# Nanobody mutations against a DUF3658 domain-containing protein

The target is a DUF3658 domain-containing protein from *Paraburkholderia domus*.

Target sequence: MKKDLEGNRSSARSFALTPSQQGIVDKLDEPALREIDAAILKNVSQDWRKVAMVVGLAMLELKNRVRGIPDVFYSQRVTVLAEQGSIEASGDLMQMQQCEVRLRSRQ

Starting nanobody (both chains are numbered sequentially): QVQLVESGGGLVQAGGSLRLSCAASGIIDSILRMGWYRQAPGKERELVAGIERFSDATYYADSVKGRFTISRDNAKNTVYLQMNSLKPEDTAVYYCAALVVFGDPIEYWGQGTQVTVSS

Co-folded model of the target and the binder:
Amino acid sequence: MKKDLEGNRSSARSFALTPSQQGIVDKLDEPALREIDAAILKNVSQDWRKVAMVVGLAMLELKNRVRGIPDVFYSQRVTVLAEQGSIEASGDLMQMQQCEVRLRSRQ
Amino acid sequence: QVQLVESGGGLVQAGGSLRLSCAASGIIDSILRMGWYRQAPGKERELVAGIERFSDATYYADSVKGRFTISRDNAKNTVYLQMNSLKPEDTAVYYCAALVVFGDPIEYWGQGTQVTVSS
């Protein structure tokens, strides 16, 4: 019975933040959240795009990204934006590699 | 870990063609995008072409549109860059890159392959 000490973060179930990560997130102020949301929106297009792609690009483009905040938090921000009606989502938002998003068209 | 191996560079005369290949291995299921960058002497590395894994969406730098074509062979986990109508200003080291997101975004890079276009 060899126990894996690093806990593997339950990698198969990584949608929730750890307590340590939540602590970092709790210290974010409103301007920091707006920067994250803006980076996300910048990478959503008129065409469907995987949430994982949007999140990855947003994280790469933020120059002063707060260390220790994982992709899961960015995916949670995508959920917030979709619930607010800023973007359209298709699929299960908790499955960021499967779920897709796009901008709402205004034509 | 993702390993990228480029091939296909070389010396070619202006107007000629080359095809670059980049084979990916390792945890390739997490790759979201692959692409090519280039760096000429004294210049910053710039995106040349990219292809998304799940949608086959492609993108190109303006300077190569109509001349270069990126493609992917999913069975071989390989991307190709077909470079036609080559110009001396295309001379650079060409790097393959792969974007992976698992907790954090990581870009993996190949070691580069030299492309030299002579007049």

All structures and binding outcomes here are computed predictions, and none has been measured.

## Gly103 to Phe, Pro105 to Ser

Changing Gly103 to Phe and Pro105 to Ser in the binder's CDR3 makes predicted binding weaker. Neither the starting design nor this mutant has a reliable pose, so contacts cannot explain the difference. The starting design remains the incumbent, the best design so far.

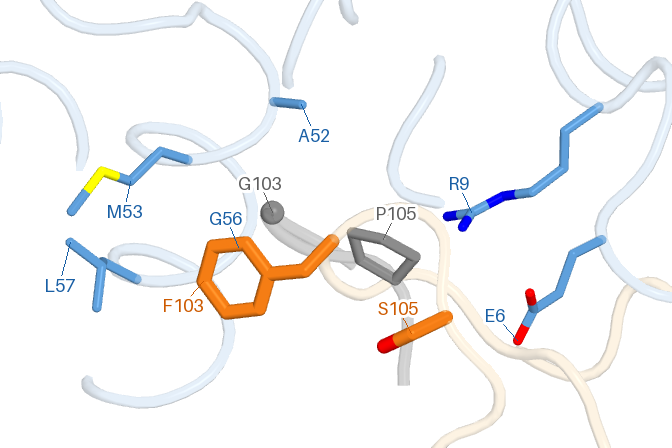
Gly103 to Phe and Pro105 to Ser near target Met53, Gly56 and Leu57, with the old binder laid onto the new pose, old side chains gray, new ones orange and target residues blue. Each close-up shows one of several predicted models, with close polar atoms joined by dashes; some don't hold up in repeat predictions, and the text doesn't count them.

## Phe102 to Tyr

Phe102 to Tyr in the binder's CDR3 is expected to raise affinity for the target. A credible pose now emerges, with Tyr102 resting against target Arg13. Tyrosine keeps the ring and adds a hydroxyl, which may suit this charged neighbor, although no hydrogen bond is seen. This mutant becomes the incumbent.

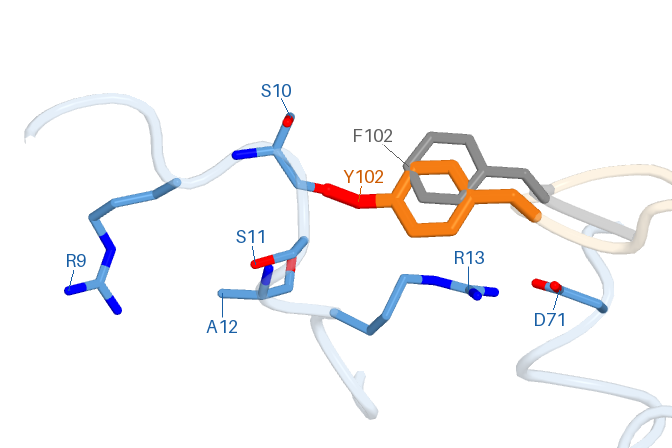
Phe102 to Tyr beside target Ser11, Arg13 and Asp71.

## Leu32 to Phe, Pro105 to Ser

With Leu32 changed to Phe and Pro105 to Ser, engagement with the target likely fades. In the incumbent, Leu32 of CDR1 touches target Ala52 and Met53, while Pro105 lies against target Met59 and Leu60. The mutant cannot be placed reliably. A small polar serine may cover that greasy helical surface poorly, but the two effects cannot be separated. Neither mutation is kept.

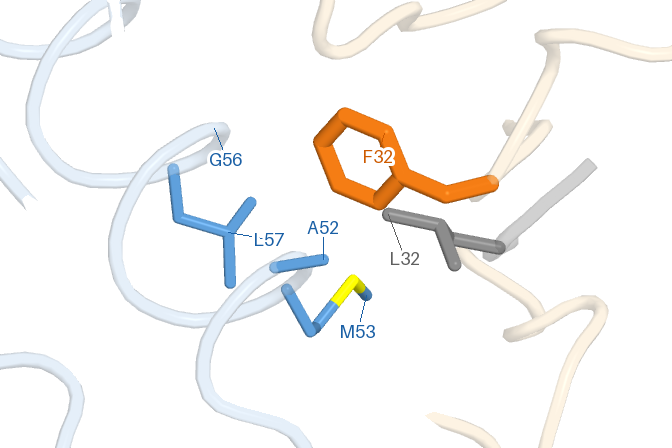
Leu32 to Phe near target Ala52, Met53, Gly56 and Leu57.

## Leu99 to Trp, Pro105 to Leu

Leu99 to Trp with Pro105 to Leu, both in CDR3, makes no appreciable difference to predicted binding. Trp99 meets target Leu60 as leucine did, and Leu105 keeps Leu60 while trading target Met59 for Arg65.

The pose shifts. Binder Leu32 moves from target Ala52 to Gly56, and binder Arg33 reaches Leu60. However, binder Phe54 leaves target Lys50, binder Tyr59 loses a hydrogen bond to target Arg49, and binder Glu52 approaches the like-charged target Glu61. Gains and losses may cancel, and the incumbent stays.

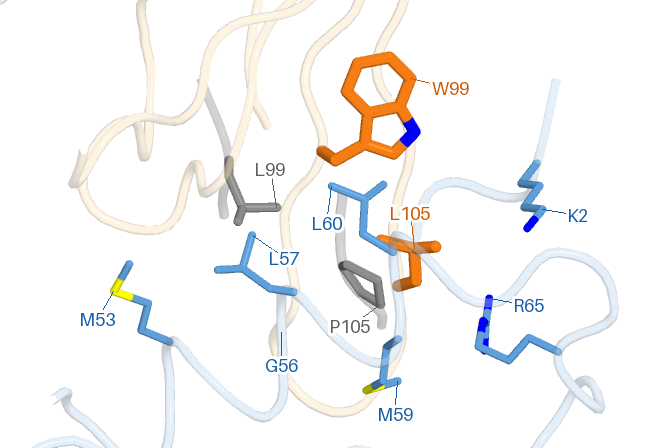
Leu99 to Trp and Pro105 to Leu around target Met59, Leu60 and Arg65.

## Phe54 to Tyr

Phe54 to Tyr in the binder's CDR2 is expected to leave affinity about the same. Either ring lies against target Lys50. Elsewhere, binder Ser30 gains a hydrogen bond to target Gln97 and Pro105 reaches target Arg65, while binder Tyr59 loses its bond to target Arg49. The hydroxyl seems tolerated, but the mutation is not carried forward.

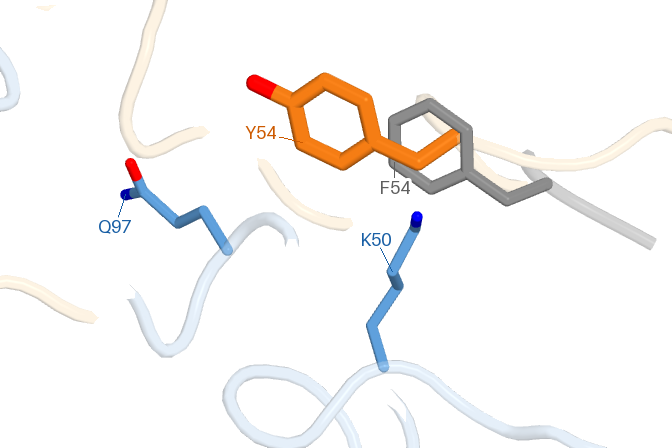
Phe54 to Tyr beside target Lys50 and Gln97.

## Glu52 to Gln, Glu107 to Leu

When the binder's Glu52 becomes Gln and Glu107 becomes Leu, engagement likely weakens. Glu52 in CDR2 forms a salt bridge with target Arg49 and touches Met53, whereas Glu107 in CDR3 has no consistent partner. Neutral glutamine cannot make that bridge, a plausible cost, though the mutant's pose is too uncertain to check. The incumbent stands.

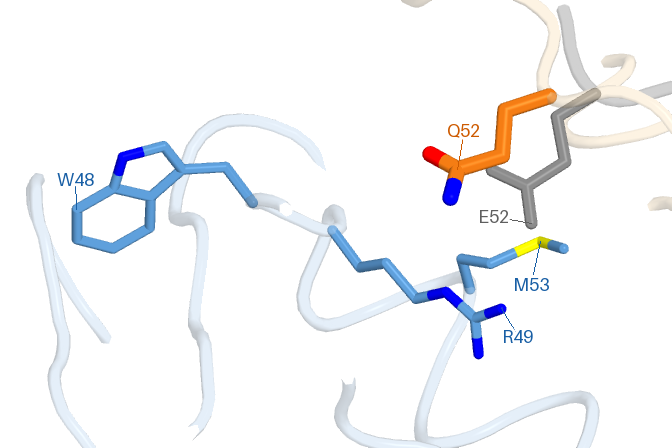
Glu52 to Gln near target Trp48, Arg49 and Met53.

## Glu52 to Trp, Leu99 to Phe

Glu52 to Trp with Leu99 to Phe makes modelled binding much weaker, leaving no dependable pose. Tryptophan removes the charge paired with target Arg49 and adds bulk beside Met53. Phenylalanine replaces the leucine touching target Leu60, at a position that earlier accepted a larger ring, so suspicion leans toward position 52. Both mutations are dropped.

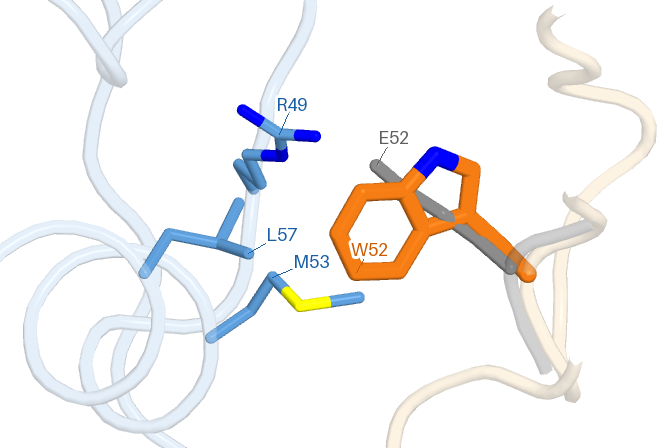
Glu52 to Trp, laid onto the incumbent's pose, near target Arg49, Met53 and Leu57.

## Leu32 to Glu, Tyr102 to Leu

Leu32 to Glu with Tyr102 to Leu in the binder is expected to lower affinity sharply. The first puts a charge where leucine met nonpolar target Ala52 and Met53, and the second removes the ring from target Arg13. Either could explain why the pose becomes unreliable. The incumbent is unchanged.

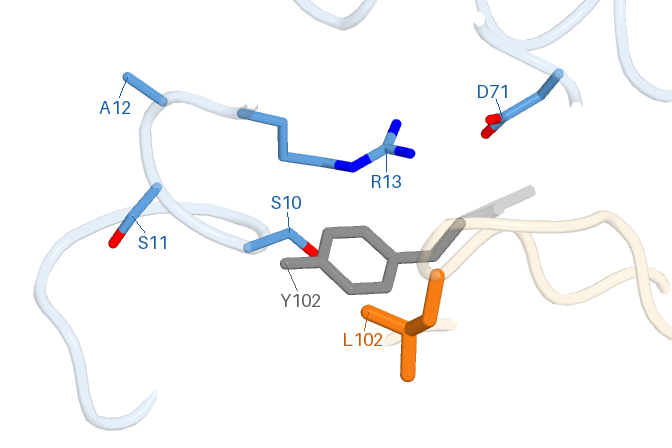
Tyr102 to Leu beside target Ser11, Arg13 and Asp71.

## Glu52 to Trp, Leu99 to Gln

The mutant with Glu52 changed to Trp and Leu99 to Gln likely loses much of its engagement. It has no trustworthy pose and is discarded. The charge facing target Arg49 is again gone, and a polar amide replaces the leucine against target Leu60. Two large losses sharing Trp52 cast doubt on that residue, although it is never tested alone.

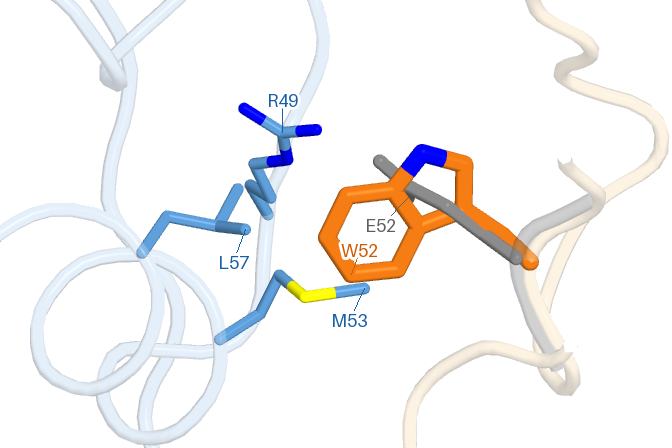
Glu52 to Trp, overlaid on the incumbent's pose, with target Arg49, Met53 and Leu57.

## Gly103 to Trp, Glu107 to Trp

Gly103 to Trp with Glu107 to Trp makes predicted binding far weaker. In the incumbent, the backbone of Gly103 hydrogen-bonds to target Asp71, including a backbone-to-backbone bond, while Glu107 has no lasting contact. A bulky ring at 103 may obstruct that close approach, consistent with the earlier Phe103 mutant, but no reliable pose confirms it. Neither mutation is retained.

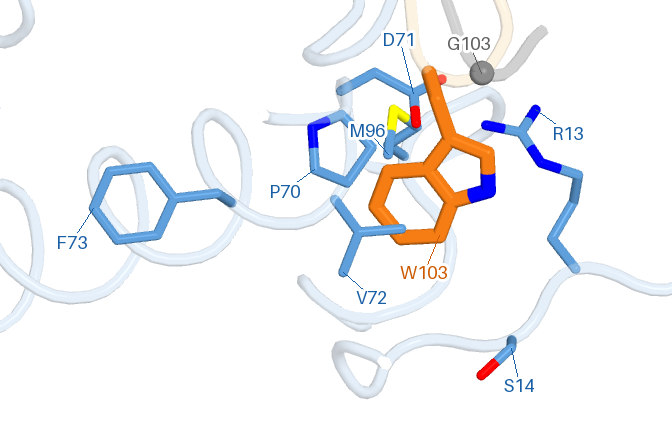
Gly103 to Trp, laid onto the incumbent's pose, among target Arg13, Pro70, Asp71 and Phe73.

## Tyr102 to Ile, Pro105 to Ser

Tyr102 to Ile with Pro105 to Ser in the binder is expected to reduce affinity greatly. The pose becomes uncertain, and the incumbent stays. Isoleucine offers target Arg13 no flat ring, and serine offers target Met59 and Leu60 little nonpolar surface. Both ideas fit earlier losses, though neither mutation is isolated.

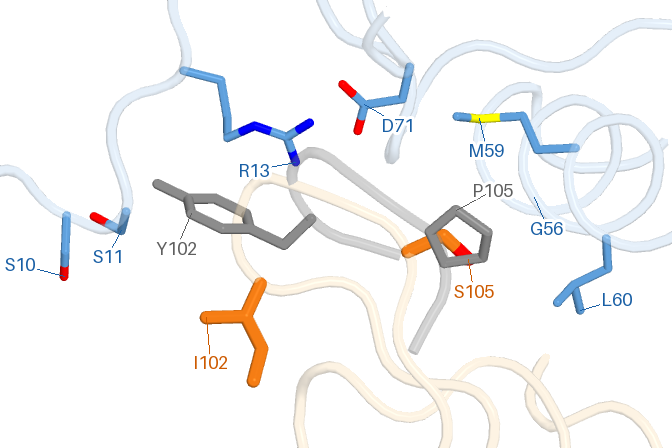
Tyr102 to Ile and Pro105 to Ser, laid onto the incumbent's pose, near target Arg13, Met59 and Leu60.

## Leu32 to Gly, Glu52 to Arg

With Leu32 changed to Gly and Glu52 to Arg, engagement likely falls steeply. Glycine removes the side chain that covered target Ala52 and Met53, and arginine puts a positive charge where glutamate paired with target Arg49. Lost packing and repulsion are both plausible, but the mutant has no firm pose to inspect. It is set aside.

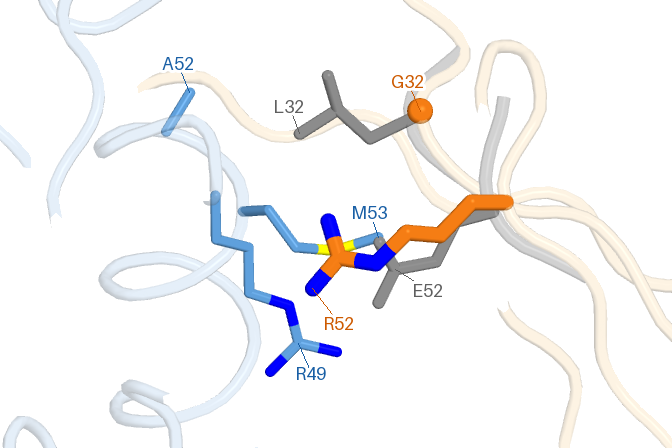
Leu32 to Gly and Glu52 to Arg, laid onto the incumbent's pose, near target Arg49, Ala52 and Met53.

## Phe54 to Ala, Val101 to Asn

Phe54 to Ala with Val101 to Asn makes computed binding much weaker, again without a reliable pose. Alanine gives up the ring against target Lys50. Asparagine brings a polar group to the CDR3 site where valine nestled against target Gly56 and Asp71. Either change could cost nonpolar packing, and neither is kept.

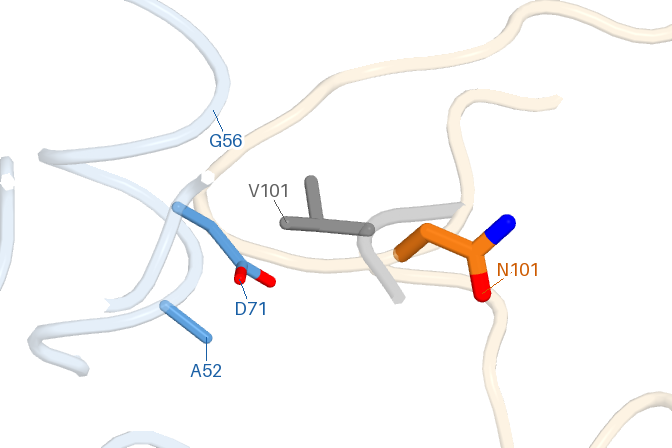
Val101 to Asn, laid onto the incumbent's pose, near target Ala52, Gly56 and Asp71.

## Ser30 to Tyr, Val101 to Ile

Ser30 to Tyr with Val101 to Ile in the binder is expected to increase affinity. Ser30 in CDR1 had no steady partner, whereas Tyr30 reaches target Arg13, giving it a second aromatic neighbor alongside binder Tyr102. Ile101, one carbon larger than valine, keeps target Asp71 and trades Gly56 for Val55. Either may contribute, and both enter the new incumbent.

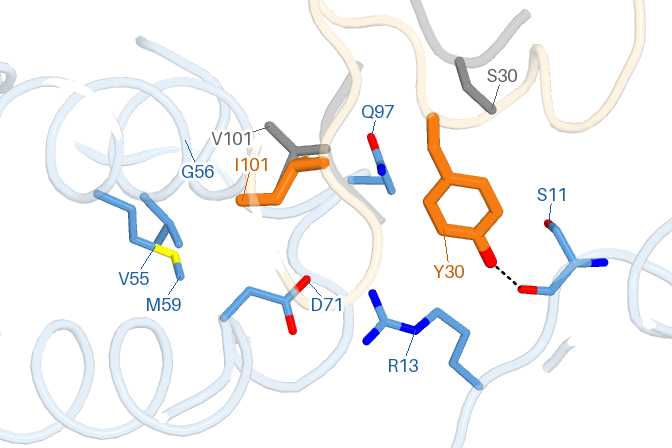
Ser30 to Tyr and Val101 to Ile with target Arg13, Val55, Asp71 and Gln97.

## Phe54 to Tyr, Pro105 to Ile

With Phe54 changed to Tyr and Pro105 to Ile, engagement likely intensifies. Tyr54 preserves the contact with target Lys50. Pro105 touched target Met59, Leu60 and Arg65, and Ile105 keeps the first two while exchanging Arg65 for Gly56. Its branched side chain may fit the helix more closely. Tyr54 alone was neutral, which points toward Ile105, though that comparison used an earlier incumbent. Both mutations are carried forward.

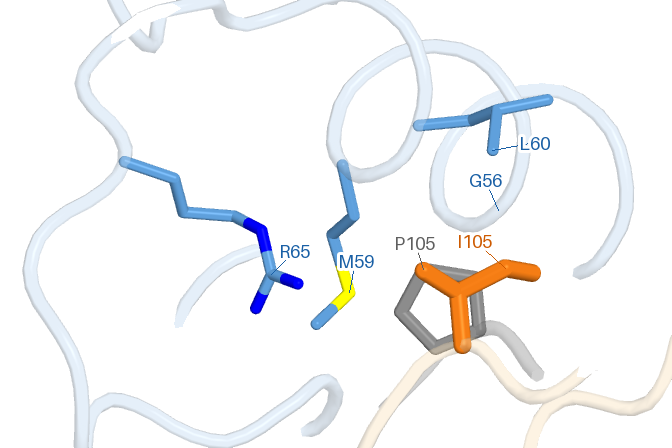
Pro105 to Ile against target Gly56, Met59, Leu60 and Arg65.

## Leu32 to Phe, Gly103 to Asn

Leu32 to Phe with Gly103 to Asn makes predicted binding far stronger, and this mutant becomes the incumbent. Where leucine touched target Ala52 and Met53, Phe32 spreads across Met53, Gly56, Leu57 and Leu60. Glycine's lack of a side chain probably leaves room for the ring to lie against the helix. Asn103 preserves the backbone bonds to target Asp71, adds a hydrogen bond to target Arg13 and touches Pro70.

The pose shifts, bringing binder Tyr54 onto target Ala52 and moving Ile101 from target Val55 to Gly56 and Met59. Binder Glu52 loses both Met53 and its salt bridge to target Arg49, so that bridge appears dispensable in this pose. Phe32 lost earlier when paired with Ser105, suggesting that its context matters. Neither mutation can take sole credit here.

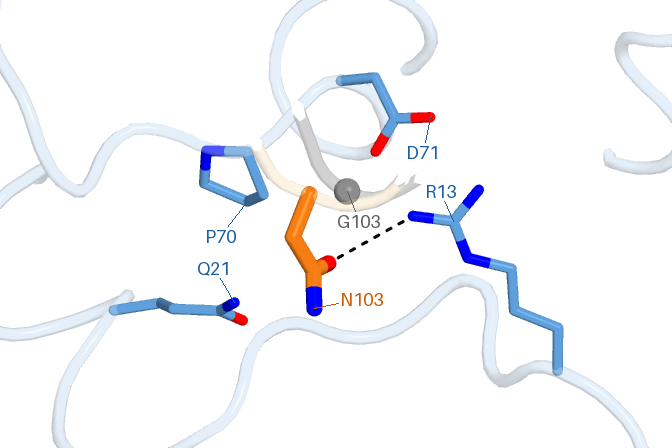
Gly103 to Asn among target Arg13, Gln21, Pro70 and Asp71.

## Ile101 to Leu, Ile105 to Leu

Ile101 to Leu with Ile105 to Leu in the binder is expected to lower affinity. Leu101 keeps target Met59 and Asp71 but loses Gly56. Leu105 keeps target Met59 and Leu60 but loses Arg65, and binder Asn103 slips off target Pro70. Leucine and isoleucine are isomers, so shape probably matters at one or both sites. The incumbent stays.

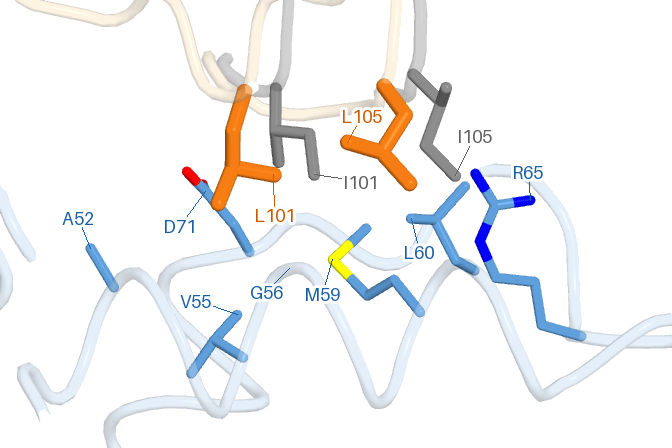
Ile101 to Leu and Ile105 to Leu near target Gly56, Met59, Leu60, Arg65 and Asp71.

## The resulting design

The best design carries Tyr30, Phe32, Tyr54, Ile101, Tyr102, Asn103 and Ile105. It is predicted to bind far more strongly than the starting nanobody, with a confidently modelled interface.

Final sequence: QVQLVESGGGLVQAGGSLRLSCAASGIIDYIFRMGWYRQAPGKERELVAGIERYSDATYYADSVKGRFTISRDNAKNTVYLQMNSLKPEDTAVYYCAALVIYNDIIEYWGQGTQVTVSS

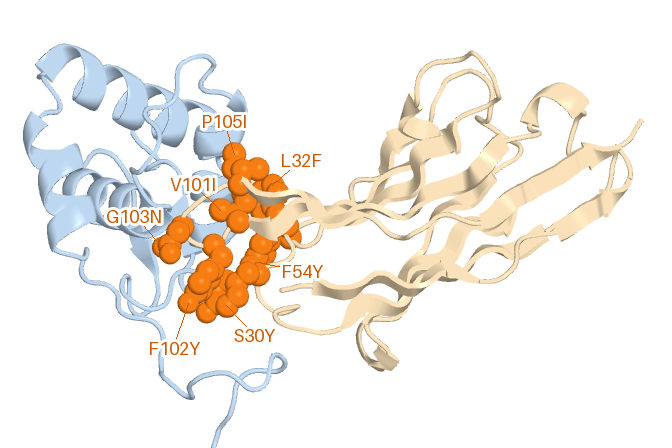
The whole final complex, with the target pale blue, the binder pale orange and side chains that differ from the start as orange spheres.

## What the target wants

The predictions favor nonpolar coverage of the target helix from Ala52 to Leu60, supplied by binder Phe32, Leu99, Ile101 and Ile105. Isoleucine at both 101 and 105 is preferred to leucine at both.

Around that patch, they favor tyrosines at binder positions 30 and 102 against target Arg13, and a compact polar Asn103 that bonds to Arg13 while its backbone holds target Asp71. Binder Tyr54 covers target Lys50, Ala52 and Met53 and hydrogen-bonds to Gln97, as does the backbone of binder Asp29. Binder Asp104, never varied, forms salt bridges with target Arg65 and Arg67.

The predictions disfavor mutants with glycine or glutamate at binder position 32, alanine at 54, polar residues at 99, 101 or 105, aliphatic residues at 102, or large rings at 103. Every replacement of binder Glu52 also lost, although its salt bridge is absent from the final pose. These warnings all come from paired mutations, so each is tentative for any single position.